# Side-chain replacements in a minibinder against HypA

The site on hydrogenase maturation factor HypA, from the Terrabacteria group, poses a mixed chemical problem. A strand edge offers backbone hydrogen bonds, a neighboring helix mixes nonpolar side chains with glutamates, and a tryptophan ends the chain. A binder has to cover the nonpolar surface while leaving the polar groups paired or in water.

Target sequence: MHEMALVRSIMEVVIEEAEAAGAAEVTAVHLEVGEGRDIVIDLFESLFQFLARGSVAENARVVISAVPYRVRCNRCGEEFHLDFKDRLSQTCLGCGADRDYTLISGNELCINKIEAIPRTW

Starting binder sequence: SVFRQEEAAKSKIAEKLVPIFKAKKAALEAEIGKEEVRKKVISATLTRDVNVVDDNGNVRRVHLVAKLELDGDTLILSRNLPV

Predicted structure:
């Protein structure tokens, strides 16, 4: 299960860092996920909370910023959004070049922010 | 994997940030008192360049920024490059 393993890896990092920072409870985790990761985002929060039961992160919200899959045409330099799942959309909008592009964005997987309530400071 | 390497490096930086932050908070408490410190937003930032080995075996240098911030009862750990 691709999403399960990924969510577990994210959860482990979040718990480790929150505990190192002296958190009593993680309230939110902010993720940046590229469309090119081909991940079903809708279930992320529920799966995260399920895996995190019994930890400081069990009730954390998971806020996901999706990063569009964007490319730059190698032939003409036109930048455009690419639906990598739609084979008809893989031609340059500017010059018609077929599948001749370089990735600008869309493969991100980042834990940007962890919000928590501290135990004692 | 690249994800795990980057996250491990970010975690190490964040872990080092905690004692720096606590020392900054304690010094401010000694100067103006705990009541005045609770009214303030306190933060500390740490940056590091680290090497990560990608899936092809190539070494890439990654610039990491971590920030620990306390605003009232909310602790915020930020750990990404500025956009």
């Amino acid at each position: 299960m691709h999403e399960m393993a990924l969510v577990r890896s994210i959860m482990e990092v979040v718990i480790e860092e929150a505990e190192a920072a002296g958190a009593a409870e993680v309230t939110a985790v902010h993720l940046e996920v590229g469309e090119g990761r081909d991940i079903v985002i809708d279930l992320f929060e529920s799966l995260f909370q399920f895996l995190a039961r019994g930890s400081v992160a069990e009730n954390a919200r998971v806020v996901i910023s999706a990063v569009p899959y964007r490319v730059r045409c190698n032939r003409c330099g036109e930048e455009f959004h690419l639906d990598f799942k739609d084979r008809l959309s893989q031609t340059c909008l500017g010059c018609g070049a077929d599948r001749d592009y370089t990735l600008i964005s869309g493969n991100e997987l980042c834990i940007n922010k962890i919000e928590a309530i501290p135990r004692t400071w | 994997s690249v994800f795990r390497q980057e996250e491990a490096a970010k975690s190490k930086i964040a872990e080092k940030l905690v004692p720096i932050f606590k020392a900054k908070k304690a010094a401010l408490e000694a100067e103006i008192g705990k009541e005045e410190v609770r009214k303030k937003v306190i933060s500390a930032t740490l940056t590091r360049d680290v090497n990560v080995v990608d899936d092809n075996g190539n070494v890439r240098r990654v610039h990491l920024v971590a920030k620990l911030e306390l605003d009232g009862d909310t602790l915020i750990l930020s750990r990404n490059l500025p956009v």

All structures and effects on binding described here are computed, not measured.

In the 83-residue starting binder, strand 3 pairs with the target's strand through L75, L77 and R79. Helix 1 meets target V13, E17, L109 and I111, while helix 2 covers target A21 and W121. Each variant is compared with the current lead, initially this starting design.

## 1. L75M

L75M leaves the score essentially unchanged and is not retained. In strand 3, methionine keeps leucine's contacts with target A21, A116 and W121, including the backbone bond to A116, and also reaches target P118. Small losses elsewhere, between binder S11 and target E17 and between binder R79 and target I111, may offset that addition.

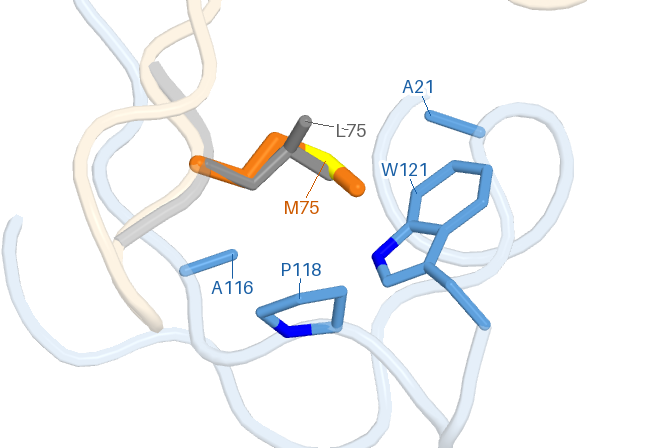
L75M, with the old side chain in gray, the new one in orange, and target A21, A116, P118 and W121 in blue. These views use one predicted model apiece and draw its polar contacts as dashes; some don't hold up in repeat predictions, and the text doesn't count them.

## 2. D73R

D73R is predicted to destabilize the complex greatly. This loop aspartate only grazes target A116, I117 and P118, yet the arginine variant cannot be placed reliably on the target. Such slight contacts do not explain the loss, and D73 stays.

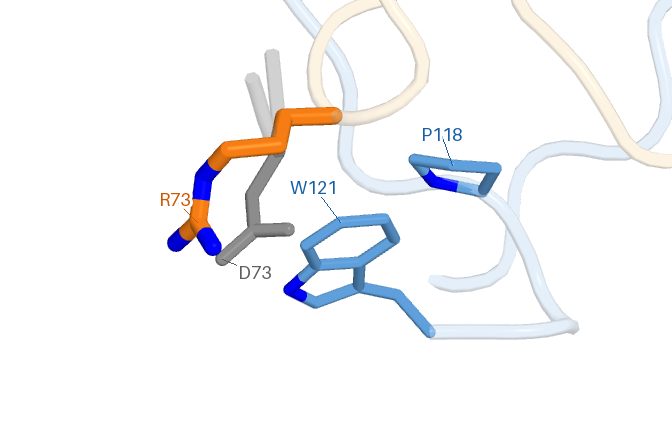
D73R beside target P118 and W121.

## 3. L68K

The L68K variant is far inferior by the score and is dropped. L68, in strand 2, has no persistent target contact, but lysine leaves the binding arrangement uncertain. A charge here may disturb the binder's own nonpolar packing.

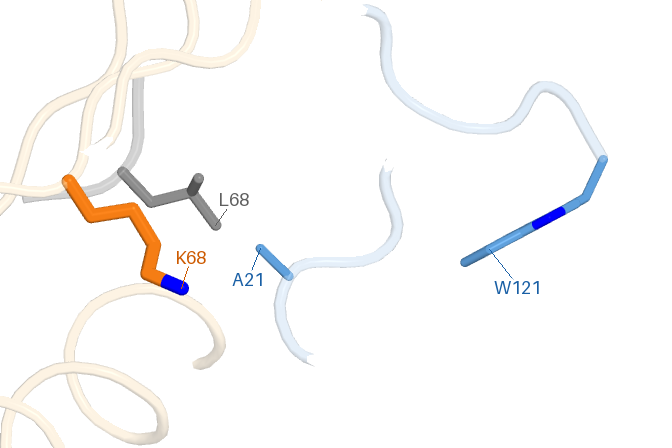
L68K with target A21 and W121.

## 4. K25V

With K25V, a large destabilization is predicted, so lysine remains. K25 in helix 2 lies against target W121, whereas the valine variant has no dependable bound geometry. A short, branched side chain may fail to reach the indole ring, and it also suits a helix less well.

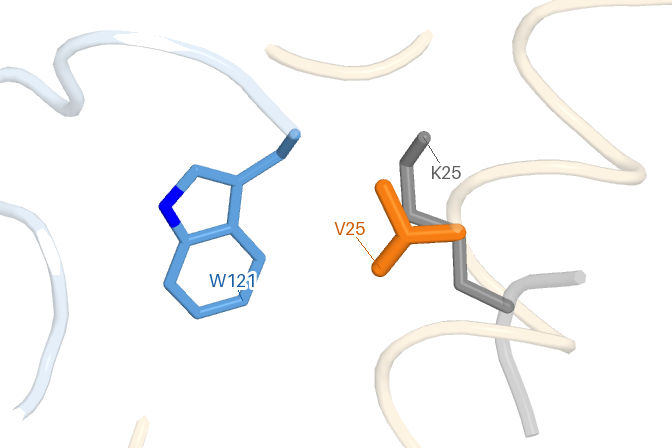
K25V, overlaid on the current lead's pose, with target W121.

## 5. L77R

L77R is much inferior to the current lead by the score and is discarded. Leucine in strand 3 contacts target E17 and I114 and pairs with the latter's backbone. Arginine yields no well-defined complex despite the nearby glutamate, probably because its bulky charged group fits poorly in this packed position.

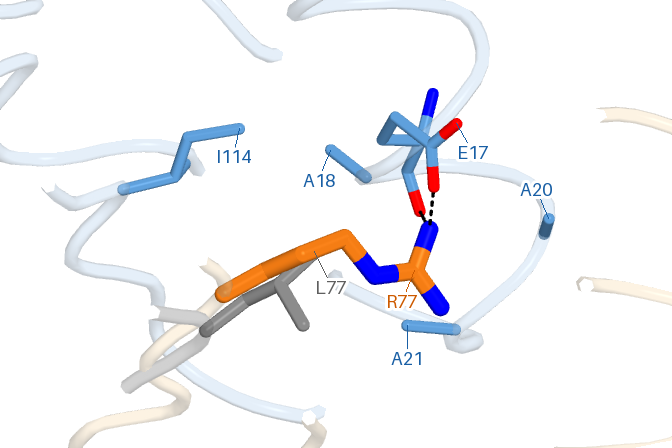
L77R among target E17, A18, A20, A21 and I114.

## 6. S11R

By the score, S11R ties with the current lead, which stands. Serine in helix 1 hydrogen-bonds to target E17, while arginine instead forms a salt bridge with target E16. Binder E7 also loses contact with target I111 and sits near the like charge of target E17, so gains and losses may cancel.

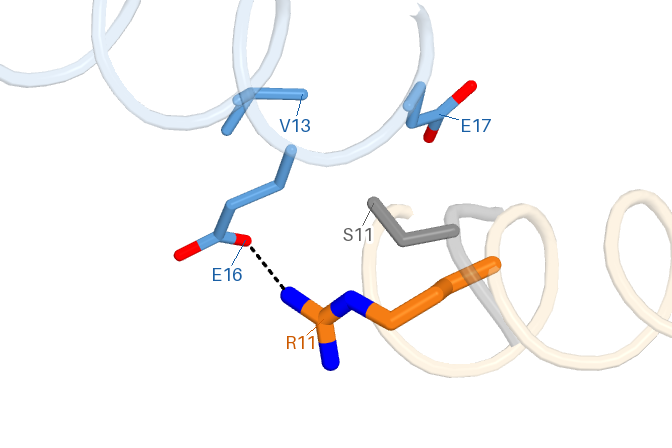
S11R facing target V13, E16 and E17.

## 7. N80R

N80R makes no appreciable difference to predicted stability and is not adopted. The loop asparagine has no steady partner on the target, whereas arginine forms a salt bridge with target E32 and rests on target N112. The cost of desolvating and ordering a flexible side chain may absorb the benefit.

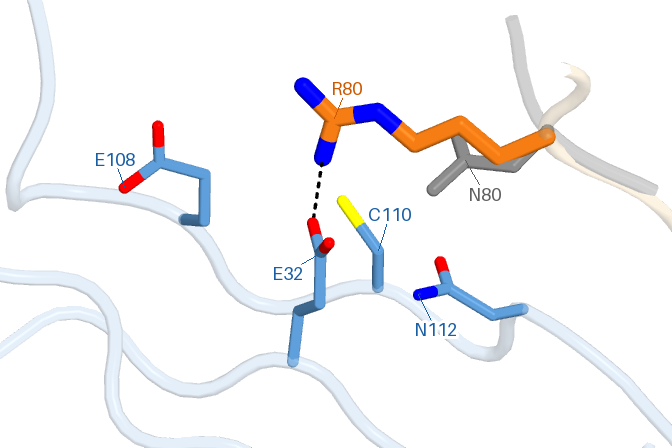
N80R with target E32, E108, C110 and N112.

## 8. D73F

D73F is predicted to destabilize the complex severely and is set aside. The aspartate's marginal contacts with target A116, I117 and P118 give way to an unresolved binding mode. Since aromatic and cationic replacements fare alike, the loss of aspartate itself may be what matters.

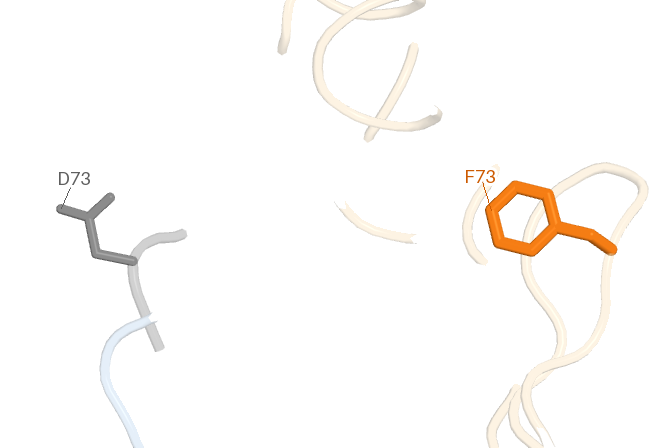
D73F, overlaid on the current lead's pose, with no target residue near enough to draw.

## 9. E7A

E7A is superior by the score, and this variant becomes the current lead. Glutamate in helix 1 lies against target V13 and I111, and alanine keeps only the V13 contact. Binder F3 shifts from target L109 onto target V13 and I111, while binder S11 trades some contact with target E17 for target E16. Removing a carboxylate from a nonpolar patch bordered by acidic residues plausibly accounts for the gain.

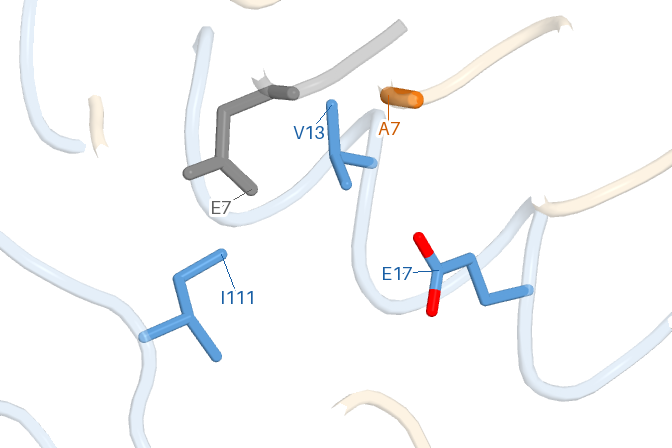
E7A near target V13, E17 and I111.

## 10. S11K

S11K is predicted to destabilize the complex, so serine is kept. Both side chains touch target E16, but the binder loses contacts elsewhere: F3 with target I111, E15 with target A20, and the salt bridge from R4 to target E12. Because arginine is tolerated here in the starting design, a shift of helix 1 seems a likelier cause than positive charge alone.

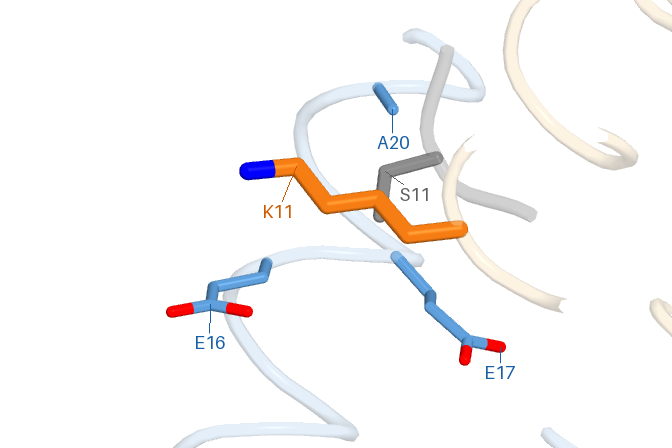
S11K alongside target E16, E17 and A20.

## 11. L77M

The L77M variant scores level with the current lead and is not carried forward. Methionine preserves the packing against target A18, A21 and I114 and the backbone bond to I114, losing only the contact with target E17. Taken with L77R, this suggests that the position needs nonpolar character more than one exact shape.

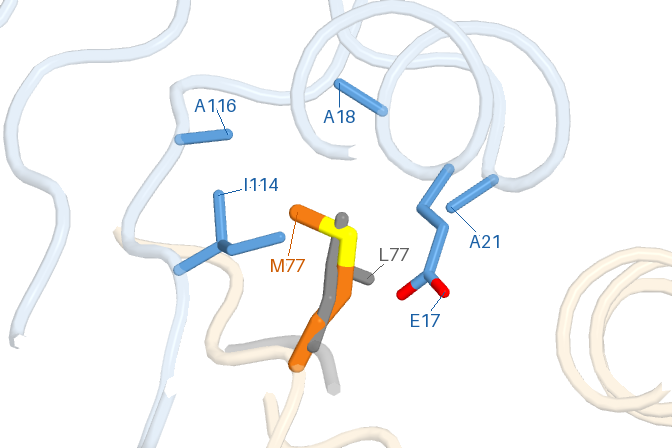
L77M among target E17, A18, A21, I114 and A116.

## 12. R79M

R79M is predicted to stabilize the complex and joins E7A in the current lead. Before the replacement, this strand 3 arginine only brushes target I111 and N112. Methionine packs against both and against target I114, and its backbone pairs with that of N112. Binder I13 and A14 gain backbone hydrogen bonds to target E17, although binder F3 leaves target S9, V13 and I111. An uncharged, flexible side chain probably settles more readily against the isoleucines.

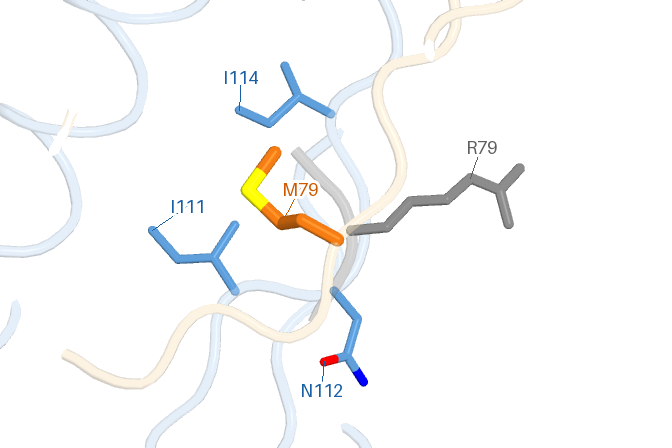
R79M with target I111, N112 and I114.

## 13. S11H

S11H has little effect on the score, and the current lead is unchanged. Serine now makes only glancing contact with target V13 and E17, and histidine finds no lasting partner. The position appears to contribute little in this background.

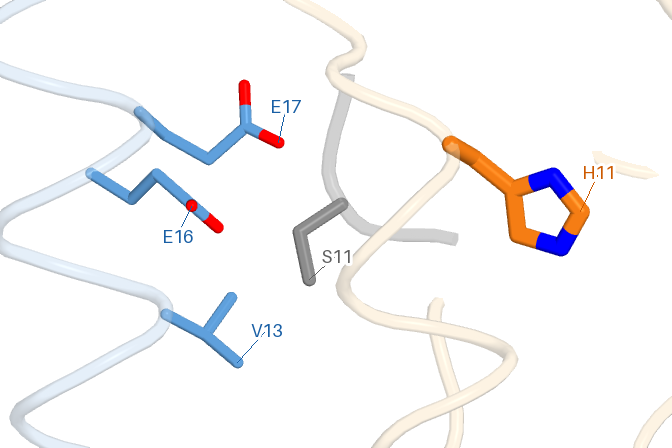
S11H near target V13, E16 and E17.

## 14. D73G

D73G is far inferior by the score and is rejected. Aspartate again only skims target A116, I117 and P118, and the glycine variant has no reliable placement. Excess bulk cannot explain this result, so the common thread may be that aspartate shapes the loop leading into strand 3.

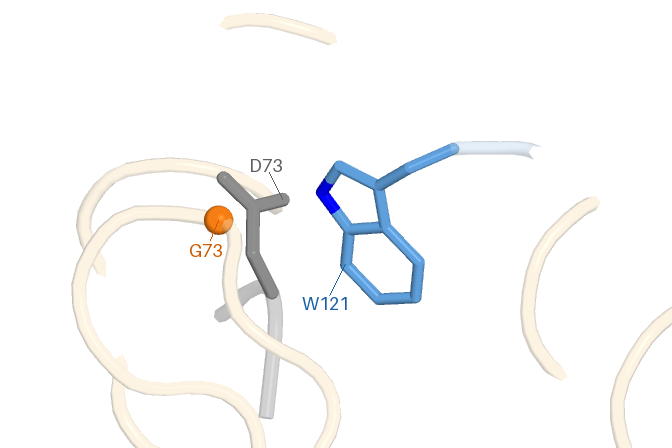
D73G with target W121.

## 15. L75M

On the E7A/R79M background, L75M is neutral by the score, and leucine stays. Both residues contact target A21, A116, P118 and W121 and hold the backbone bond to A116. These similarly sized nonpolar side chains appear interchangeable here.

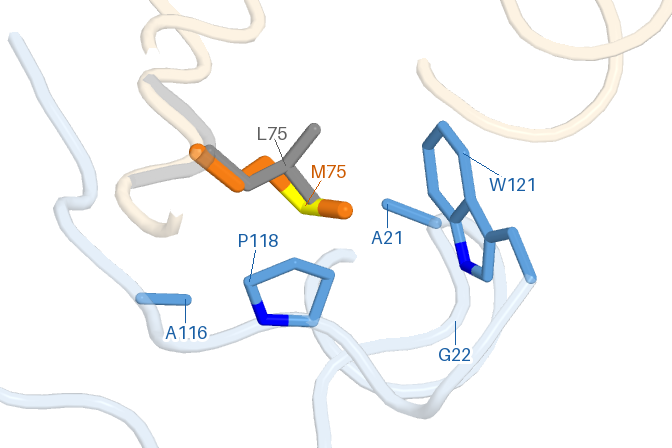
L75M among target A21, G22, A116, P118 and W121.

## 16. D55M

Predicted stability is about the same with D55M, which is not retained. This loop position exchanges a salt bridge with target R37 for packing against target L6 and S9. The ionic and packing interactions seem to be of comparable value.

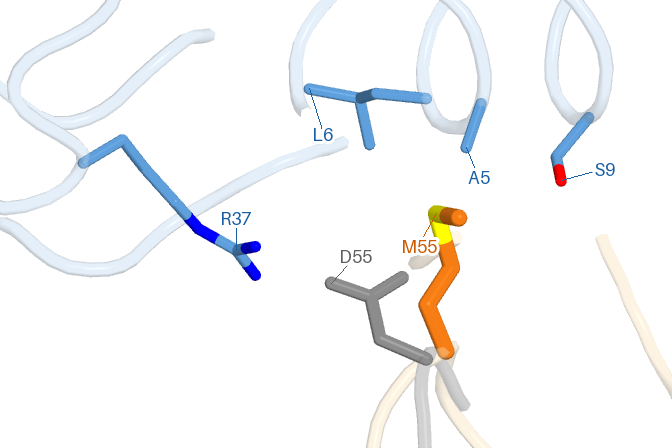
D55M beside target A5, L6, S9 and R37.

## 17. I13L

I13L is neither superior nor inferior by the score, so isoleucine remains. Either residue in helix 2 hydrogen-bonds to target E17 through its backbone, an interaction that should depend little on side-chain branching.

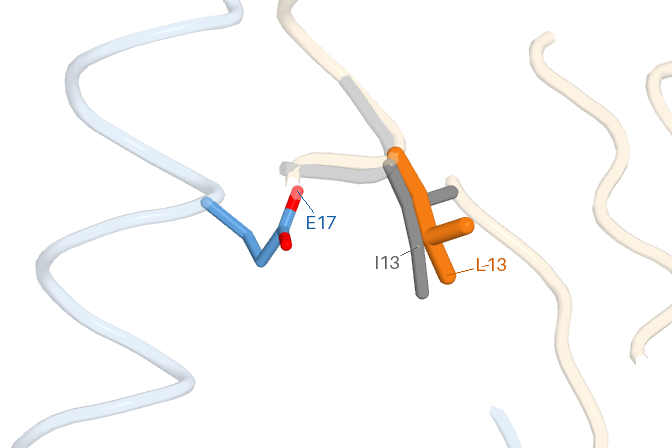
I13L with target E17.

## 18. F21V

The F21V variant is superior by the score and takes over as the current lead. Valine in helix 2 contacts target W121, as phenylalanine does. Elsewhere, binder M79 gains a further hydrogen bond to target N112, and binder L75 loses contact with target A21. The smaller side chain may let the binder seat more comfortably around the tryptophan, although the contacts do not establish this.

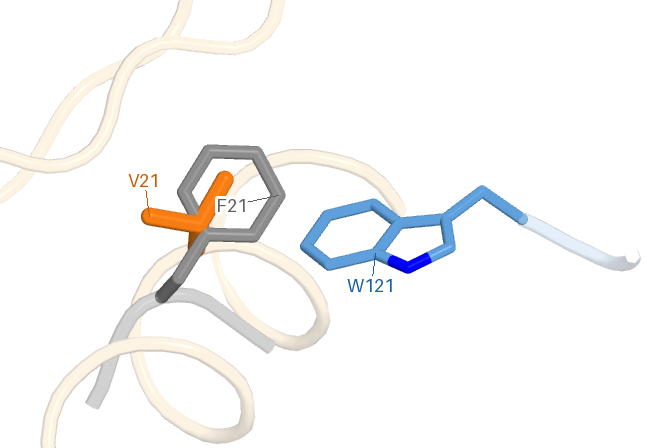
F21V next to target W121.

## 19. E15K

E15K produces no clear change in predicted stability and is not kept. Glutamate and lysine in helix 2 both scarcely reach target A20, which may explain why reversing the charge matters so little. A new contact between binder V83 and target L109 brings no evident advantage.

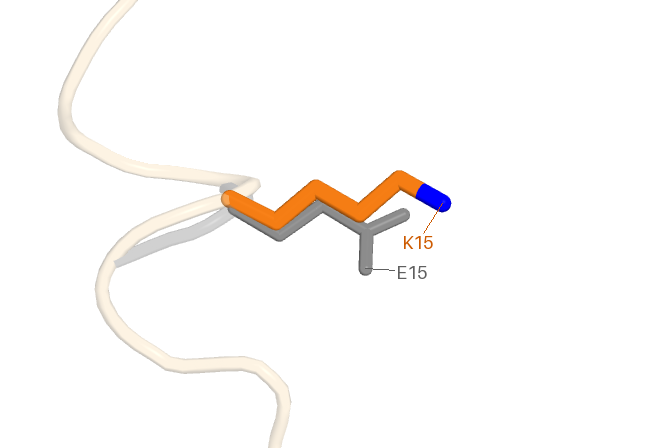
E15K, with no target residue close enough to be shown.

## The final design

The best design overall is E7A/R79M/F21V. It is far superior to the starting design by the score, and its interface is predicted with confidence.

Final binder sequence: SVFRQEAAAKSKIAEKLVPIVKAKKAALEAEIGKEEVRKKVISATLTRDVNVVDDNGNVRRVHLVAKLELDGDTLILSMNLPV

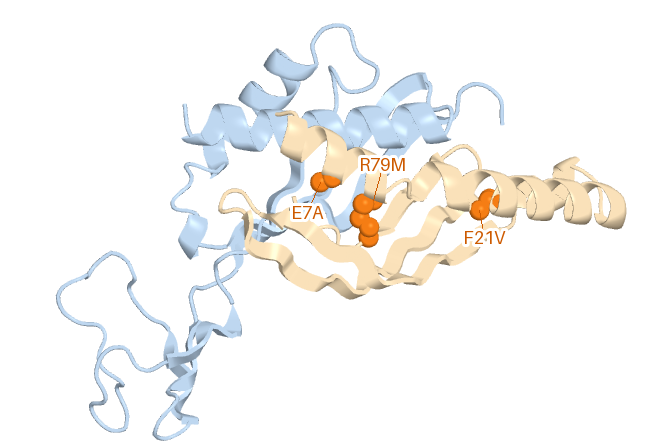
The whole final complex, with the target in pale blue, the binder in pale orange and the side chains that differ from the start as orange spheres.

## What the predictions favor

The modelled interface rests on backbone pairing along the target's strand: binder L75, L77, M79, L81 and V83 bond to target A116, I114, N112, I111 and L109, respectively. The predictions favor nonpolar side chains along this face, with leucine or methionine at binder positions 75 and 77, and methionine over arginine at 79.

Target W121 is the other center of contact, surrounded by binder V18, V21, K22, K25, L68, L70 and L75. Here valine is preferred to phenylalanine at position 21, the long lysine to valine at 25, and leucine to lysine at 68. Against the target's helix, a small, uncharged alanine is preferred to glutamate at binder position 7, while binder S11 and the backbones of I13 and A14 supply hydrogen bonds to target E17.

Adding or exchanging peripheral salt bridges brings no predicted gain. The changes to avoid are a positive charge at binder position 68 or 77, valine in place of K25, lysine at position 11, and replacement of D73, which appears to matter despite its slight contact with the target.